Target, a DNA-binding MarR family transcriptional regulator from Bacillales: MYYKQLAKHFFDYMVTTNIGPMEPPDPKDYSRGEVGILIHLAFRKDGVTSGLLSEALHVSTGRIASALKTLEKKQLIERREDLSDKRRVNVFITDKGRSTILKKHEEAIERMEKSLEKLGEEDAKKFVELSMRFFS

Starting minibinder: MSKNARFFAIFFRYFYLDDDEFTDEIEKEVEEAIEYFRKSGDPVGEFLAFILLGLLRERRRRRRRRR

In silico complex, binder last:
């Protein structure tokens, strides 16, 4: 019985293959975009435009711009001009940004492990299976 | 898509937030997700949201007991 393995399987799947839309439920909640941006850069593709992040995360361009300003101030991302098109600016995760999101990812796995333990083996397996199918 | 996106955002938020980052609004958002899935006839979504609500409430009770 490996609740940590179940939790790790779920989150590794979600961040690498199918991090779904991050629709903002509250116009005032810009912090939600910050984690999604770091997850995308760290686990899916680094060096992408803010427009791509807006589309991938289903977050408005204004909210992406605000989140990027905050992340840049925290030195978790940096921006570089595209060599082939100077009108394009690509967003890259920094070493500090990668360390930050990897720590949060591990903490999320541990929280889910503890939650699955409370459900018991049968319900934990169902929850993970249904969640992975529901978000695919 | 939009119903999955709403619940996905809540689901991610729950697991990535530290204990002191919770607000009463997260619990309300999960309750709204349950009602949304009921109205749209999505029993899998309703089940997942109901389980998440229980996990959220238990996590908040444990936090209070430590204080």
């Amino acid at each position: 019985m490996y609740y940590k393995q179940l939790a790790k399987h779920f989150f590794d799947y979600m961040v690498t293959t199918n991090i779904g839309p991050m629709e903002p439920p509250d116009p005032k909640d810009y912090s939600r975009g910050e984690v999604g941006i770091l997850i995308h850069l760290a686990f899916r593709k680094d060096g992408v435009t803010s427009g791509l992040l807006s589309e991938a995360l289903h977050v408005s361009t204004g909210r992406i711009a605000s989140a990027l300003k905050t992340l840049e101030k925290k030195q978790l991302i940096e921006r570089r001009e595209d060599l082939s098109d100077k009108r394009r600016v690509n967003v890259f995760i920094t070493d500090k940004g990668r360390s930050t999101i990897l720590k949060k990812h591990e903490e999320a796995i541990e929280r889910m492990e503890k939650s699955l333990e409370k459900l018991g083996e049968e319900d934990a397996k169902k929850f993970v299976e249904l969640s992975m199918r529901f978000f695919s | 898509m939009s119903k999955n996106a709403r619940f996905f955002a809540i689901f991610f938020r729950y697991f990535y937030l530290d204990d002191d980052e919770f607000t009463d609004e997260i619990e309300k958002e999960v309750e709204e997700a349950i009602e949304y899935f009921r109205k749209s006839g999505d029993p899998v979504g309703e089940f997942l949201a109901f389980i998440l609500l229980g996990l959220l409430r238990e996590r908040r009770r444990r936090r209070r007991r430590r204080r």

Every structure and outcome here comes from computational prediction, and none from a laboratory measurement.

## Trial 1: Y14H

Problem: Tyr14, in the binder's first helix, only grazes target Ser115. What does Y14H do?

Solution: The modelled interface holds level, and the starting design remains the incumbent. His14 finds no steady partner, suggesting that this position contributes little.

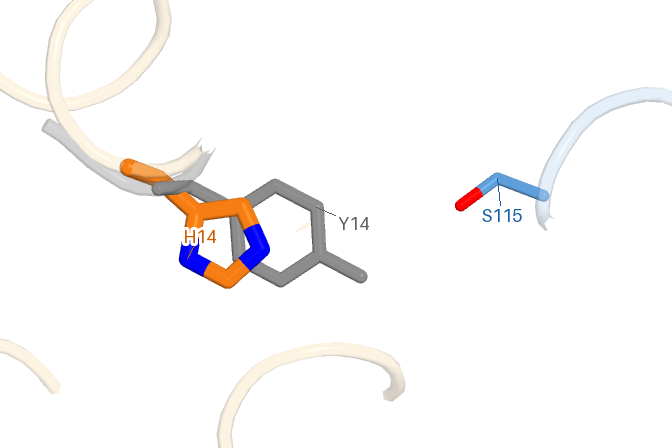
Y14H beside target Ser115, with the old side chain gray, the new one orange and the target's residues blue. Dashes in these pictures mark polar contacts in a single prediction; a bond that most other predictions lack is treated as absent in the text.

## Trial 2: R62L

Problem: Arg62, in the binder's third helix, lies near another positive charge, target Lys118. How does R62L fare?

Solution: The prediction is about even, so the incumbent stays. Leu62 removes the like-charge pairing but makes no lasting contact, so any repulsion probably costs little.

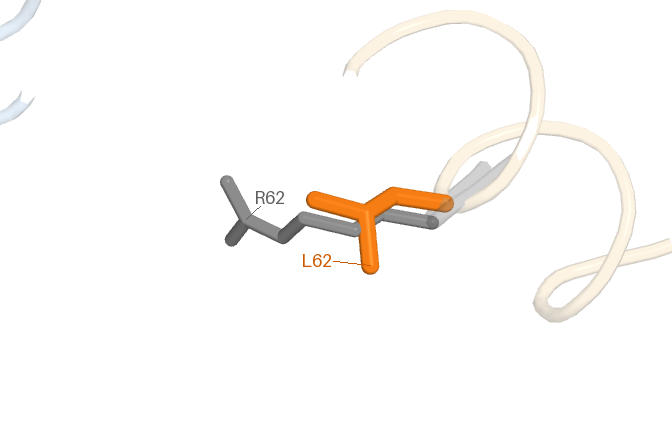
R62L, with the old binder laid onto the new pose and no target residue close enough to draw.

## Trial 3: L17F

Problem: Leu17, in the loop after the binder's first helix, has a backbone hydrogen bond with target Arg111. What follows from L17F?

Solution: The modelled interface improves, and L17F enters the incumbent. Phe17 rests against target Arg32 and Val35, its larger ring apparently reaching surface that leucine misses.

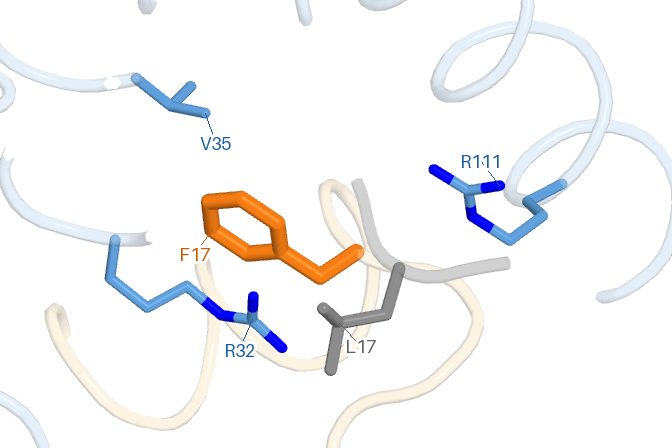
L17F with target Arg32, Val35 and Arg111.

## Trial 4: V44K

Problem: Val44, in the binder's third helix, touches target Leu130 and Phe134. What happens with V44K?

Solution: The variant is expected to be a weaker binder and is dropped. Lys44 keeps target Leu130, loses Phe134 and approaches Arg133. A positive charge likely suits neither the greasy patch nor the neighboring arginine.

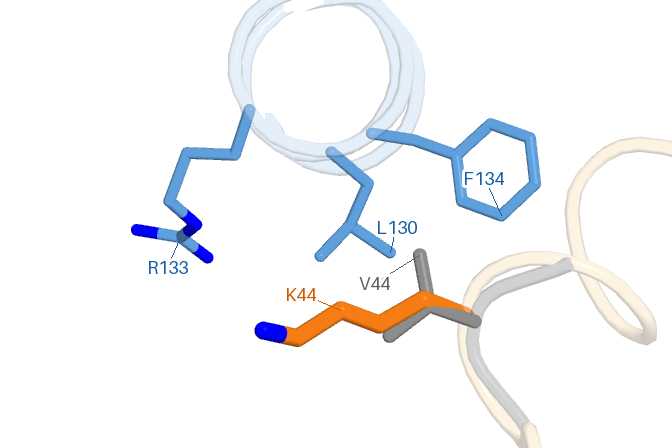
V44K with target Leu130, Arg133 and Phe134.

## Trial 5: F15A

Problem: Phe15, in the binder's first helix, contacts target Phe11, Met112, Ser115 and Phe127, with a backbone hydrogen bond to Arg111. What does F15A change?

Solution: It comes out far behind in the prediction, so Phe15 stays. The binder can no longer be placed reliably, which suggests that the ring is an anchor a methyl group cannot replace.

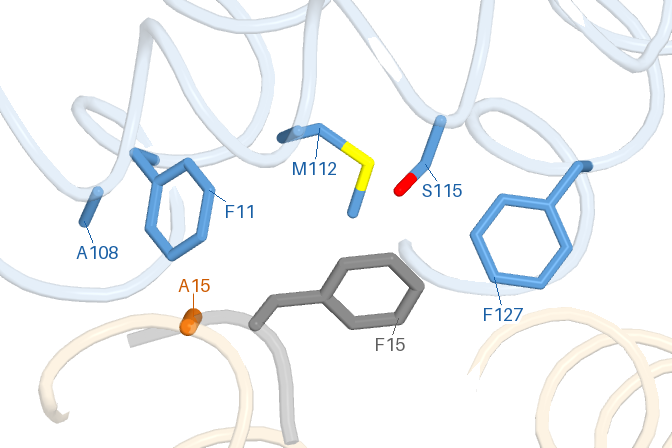
F15A with target Phe11, Met112, Ser115 and Phe127.

## Trial 6: A5P, F15V, F17Y

Problem: Binder Ala5, in the first helix, has no steady partner, Phe15 sits among target Phe11, Met112, Ser115 and Phe127, and binder Phe17 meets target Arg32 and Val35. How do A5P, F15V and F17Y fare together?

Solution: The modelled interface deteriorates, and none is kept. Pro5 stays unengaged and Tyr17 keeps both partners, but Val15 loses target Ser115 and Phe127. Valine may underfill the site and proline may disturb the helix, though their effects cannot be separated.

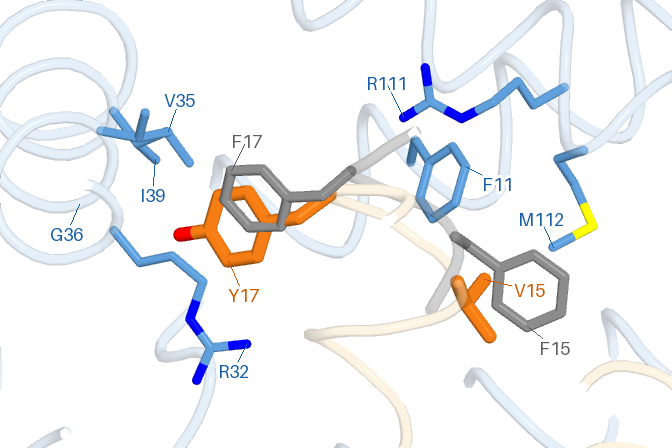
F15V and F17Y with target Phe11, Arg32, Val35 and Met112.

## Trial 7: M1W, F11L, R13K

Problem: The binder's terminal Met1 has no stable contact. In its first helix, Phe11 touches target Phe10, Phe127, Ser131 and Phe135, while Arg13 lies by target Pro25 and Arg32. What comes of M1W, F11L and R13K?

Solution: A weaker binder is predicted, so the incumbent stands. Trp1 reaches target His58 and Lys13 forms a salt bridge with target Asp29, but Leu11 retains only target Phe10. Lost aromatic packing may outweigh the gains, although no substitution is tested alone.

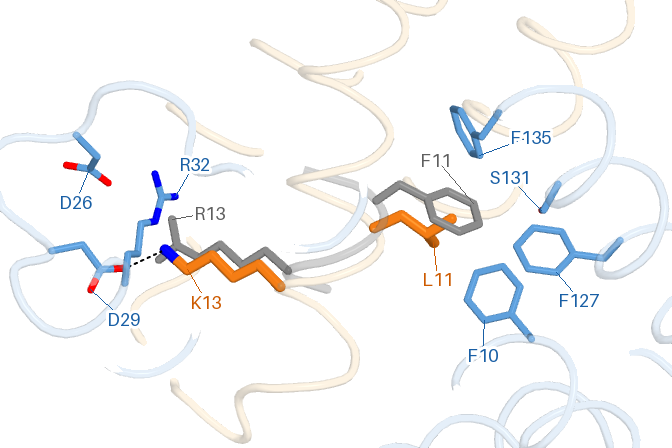
F11L and R13K with target Phe10, Asp29, Arg32, Phe127 and Phe135.

## Trial 8: R13L

Problem: Binder Arg13 leans on target Pro25, near the like-charged Arg32. What is the effect of R13L?

Solution: The prediction hardly moves, and Arg13 stays. Leu13 contacts target Met22 and Arg32, while packing elsewhere shows gains and losses that may cancel.

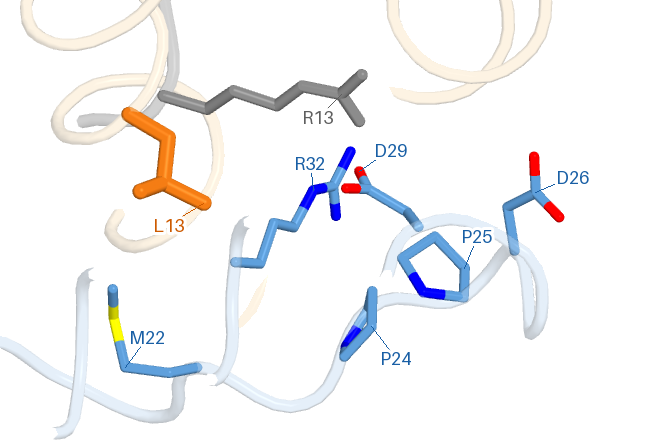
R13L with target Met22, Pro25, Asp29 and Arg32.

## Trial 9: I10V, F12Y, F15N

Problem: In the binder's first helix, Ile10 brushes target Pro25, Phe12 touches target Phe11 and Ile39, and Phe15 fills the site around target Met112. What do I10V, F12Y and F15N do?

Solution: The variant falls far behind in the prediction and is discarded. No trustworthy bound arrangement emerges. Polar asparagine in a hydrophobic site is a plausible cause, consistent with F15A, but the other substitutions may contribute.

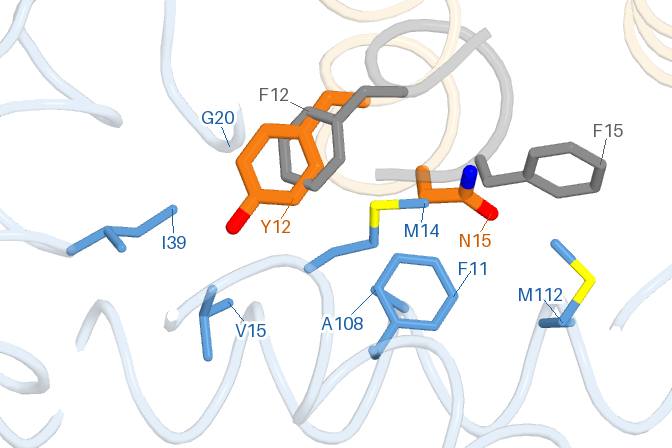
F15N and F12Y with target Phe11, Met14, Ile39 and Met112.

## Trial 10: Y16V

Problem: Tyr16 ends the binder's first helix, touching target Phe11, Val35, Ile39 and Ala108 and hydrogen bonding to His105 and, through backbone, Arg111. How does Y16V fare?

Solution: The modelled interface deteriorates sharply, so Tyr16 stays. The binder's placement becomes uncertain, probably because valine offers neither the ring's reach nor its hydroxyl.

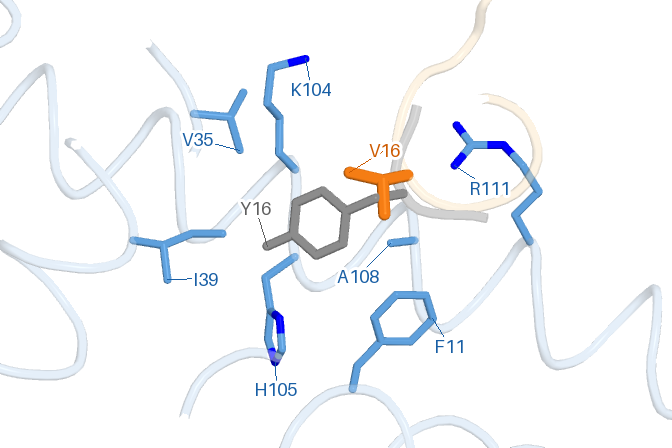
Y16V with target Phe11, Val35, Ile39, His105 and Ala108.

## Trial 11: N4R

Problem: Asn4, early in the binder's first helix, scarcely reaches target Phe134. What happens with N4R?

Solution: It comes out ahead in the prediction and joins L17F in the incumbent. Arg4 lies against target Phe134 and hydrogen bonds to its backbone, so the longer side chain likely secures this end of the helix.

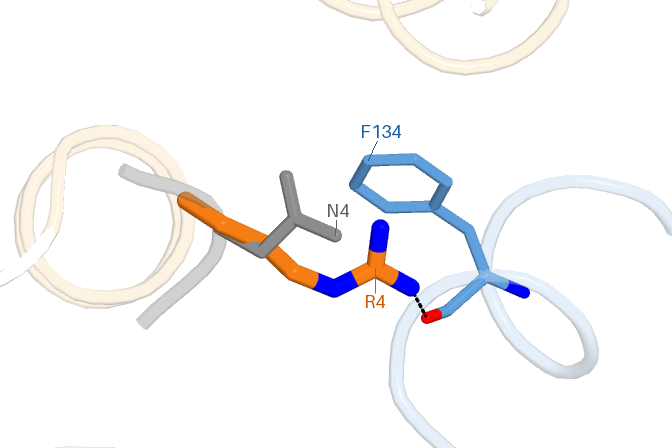
N4R with target Phe134.

## Trial 12: D18H

Problem: Binder loop residue Asp18 rests against target Arg111. What does D18H do?

Solution: The variant is expected to be a much weaker binder and is dropped. His18 still touches target Arg111, so contacts alone do not explain the large drop. Losing a negative charge beside that arginine may matter.

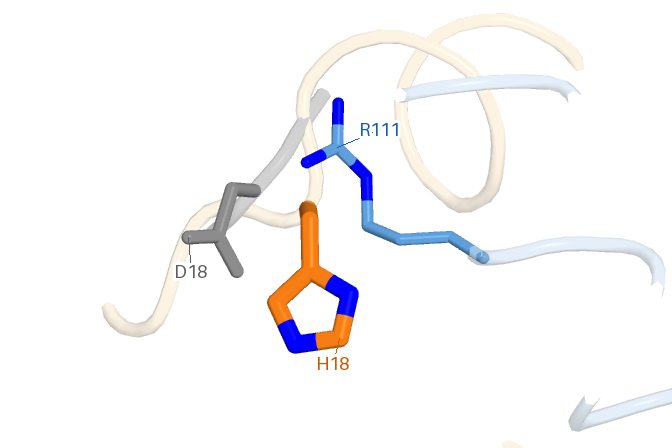
D18H with target Arg111.

## Trial 13: F7H, A9V, D18K

Problem: In the binder's first helix, Phe7 touches target Phe134 and Phe135, and Ala9 skims target Pro21 and Arg32. Binder Asp18 meets target Arg111. What follows from F7H, A9V and D18K?

Solution: The modelled interface deteriorates greatly, and none is kept. Val9 contacts target Pro21 and Met22, His7 loses target Phe134, and Lys18 has no steady partner. Charge reversal near target Arg111 is a possible cause that fits D18H, but it is not isolated.

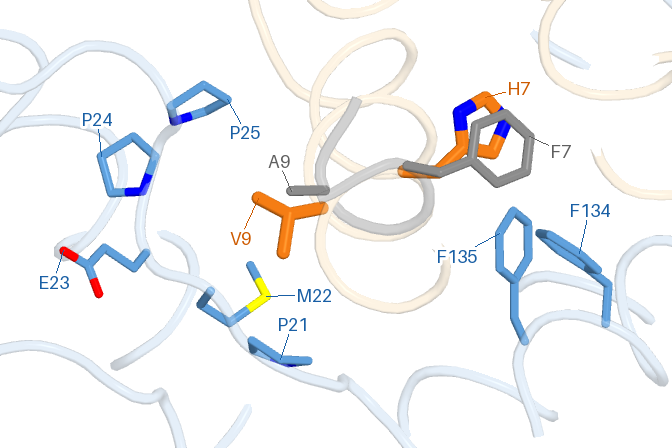
A9V and F7H with target Pro21, Met22, Phe134 and Phe135.

## Trial 14: F8A

Problem: Phe8, in the binder's first helix, contacts target Met14, Asn18, Ile19, Gly20 and Phe135. How does F8A fare?

Solution: The prediction is essentially a tie, leaving the incumbent in place. Ala8 keeps only target Phe135. Compensation is possible, since binder Phe12 picks up target Met14 and binder Asp19 forms a salt bridge with target Arg32.

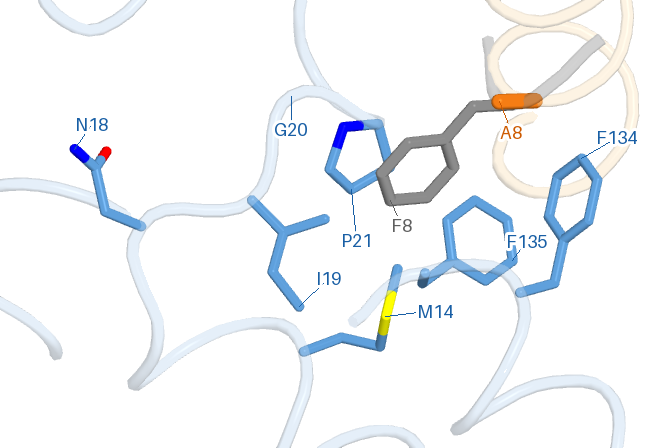
F8A with target Met14, Asn18, Ile19, Gly20 and Phe135.

## Trial 15: F47L, E58L, R62Q

Problem: In the binder's third helix, Phe47 covers target Lys126, Phe127 and Leu130, while Glu58 and Arg62 lie near target Lys118. What do F47L, E58L and R62Q change?

Solution: The set comes out behind in the prediction and is discarded. Leu58 contacts target Lys118 and Gln62 brushes it, but Leu47 merely grazes target Leu130. Losing the ring's coverage seems the likeliest cost, though it is not tested separately.

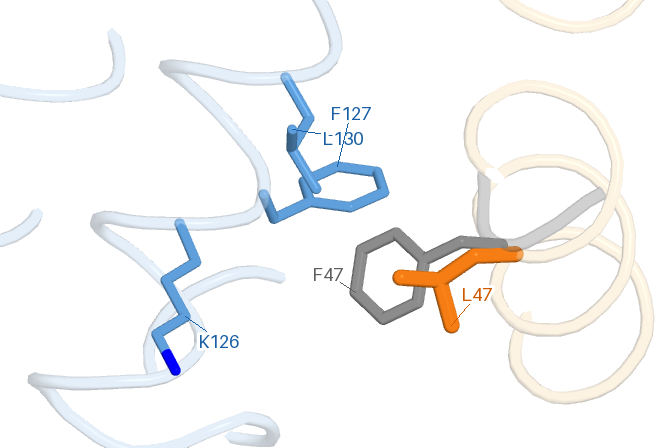
F47L with target Lys126, Phe127 and Leu130.

## Trial 16: K3R, F8A, L55F

Problem: In the binder's first helix, Lys3 has no steady partner and Phe8 spans target Met14, Asn18, Ile19, Gly20 and Phe135. In its third, Leu55 touches target Ser115. What comes of K3R, F8A and L55F?

Solution: The variant is expected to be a stronger binder and becomes the incumbent. Arg3 stays unengaged, Ala8 keeps target Phe135, and Phe55 reaches target Leu119 and Phe127 as well as Ser115. With F8A neutral alone, added packing by Phe55 is a plausible reason, but the gain belongs to the combination.

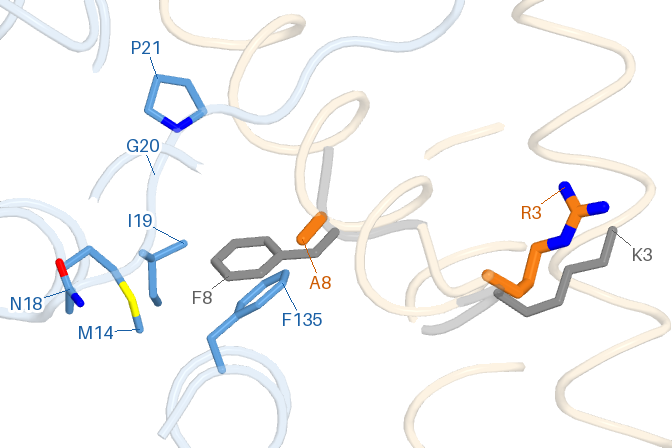
F8A and K3R with target Met14, Asn18, Ile19 and Phe135.

## The resulting design

The best design carries K3R, N4R, F8A, L17F and L55F, and comes out far ahead of the start in the prediction.

Final sequence: MSRRARFAAIFFRYFYFDDDEFTDEIEKEVEEAIEYFRKSGDPVGEFLAFILLGFLRERRRRRRRRR

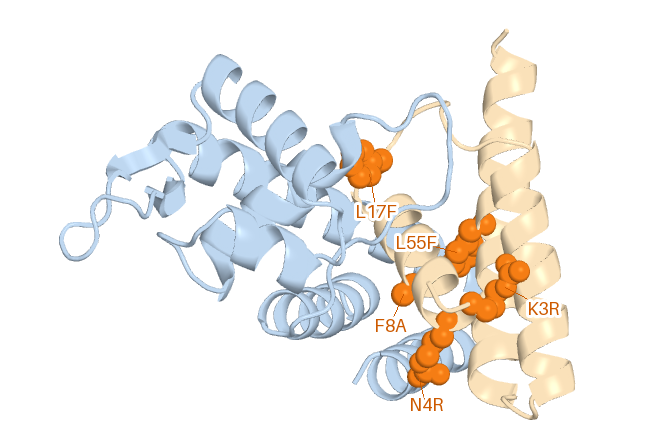
The whole final complex, with the target pale blue, the binder pale orange and side chains that differ from the start as orange spheres.

## What this target wants

The predictions favor aromatic side chains against the target's hydrophobic helical surfaces. Binder Phe15, by target Phe11 and Met112, and binder Tyr16, by target Ile39 and His105, are the clearest anchors. Phenylalanine is also preferred over leucine at binder position 17, and possibly at 11, 47 and 55, where the evidence comes only from combined substitutions.

Around this core, the predictions favor binder Arg4 reaching the backbone of target Phe134, acidic Asp18 beside target Arg111, and nonpolar Val44 against target Leu130 and Phe134. Binder positions 8, 13, 14 and 62 tolerate the single substitutions tried. The changes to avoid are shrinking the anchors, removing the negative charge at binder position 18, and placing a positive charge at 44, near target Arg133.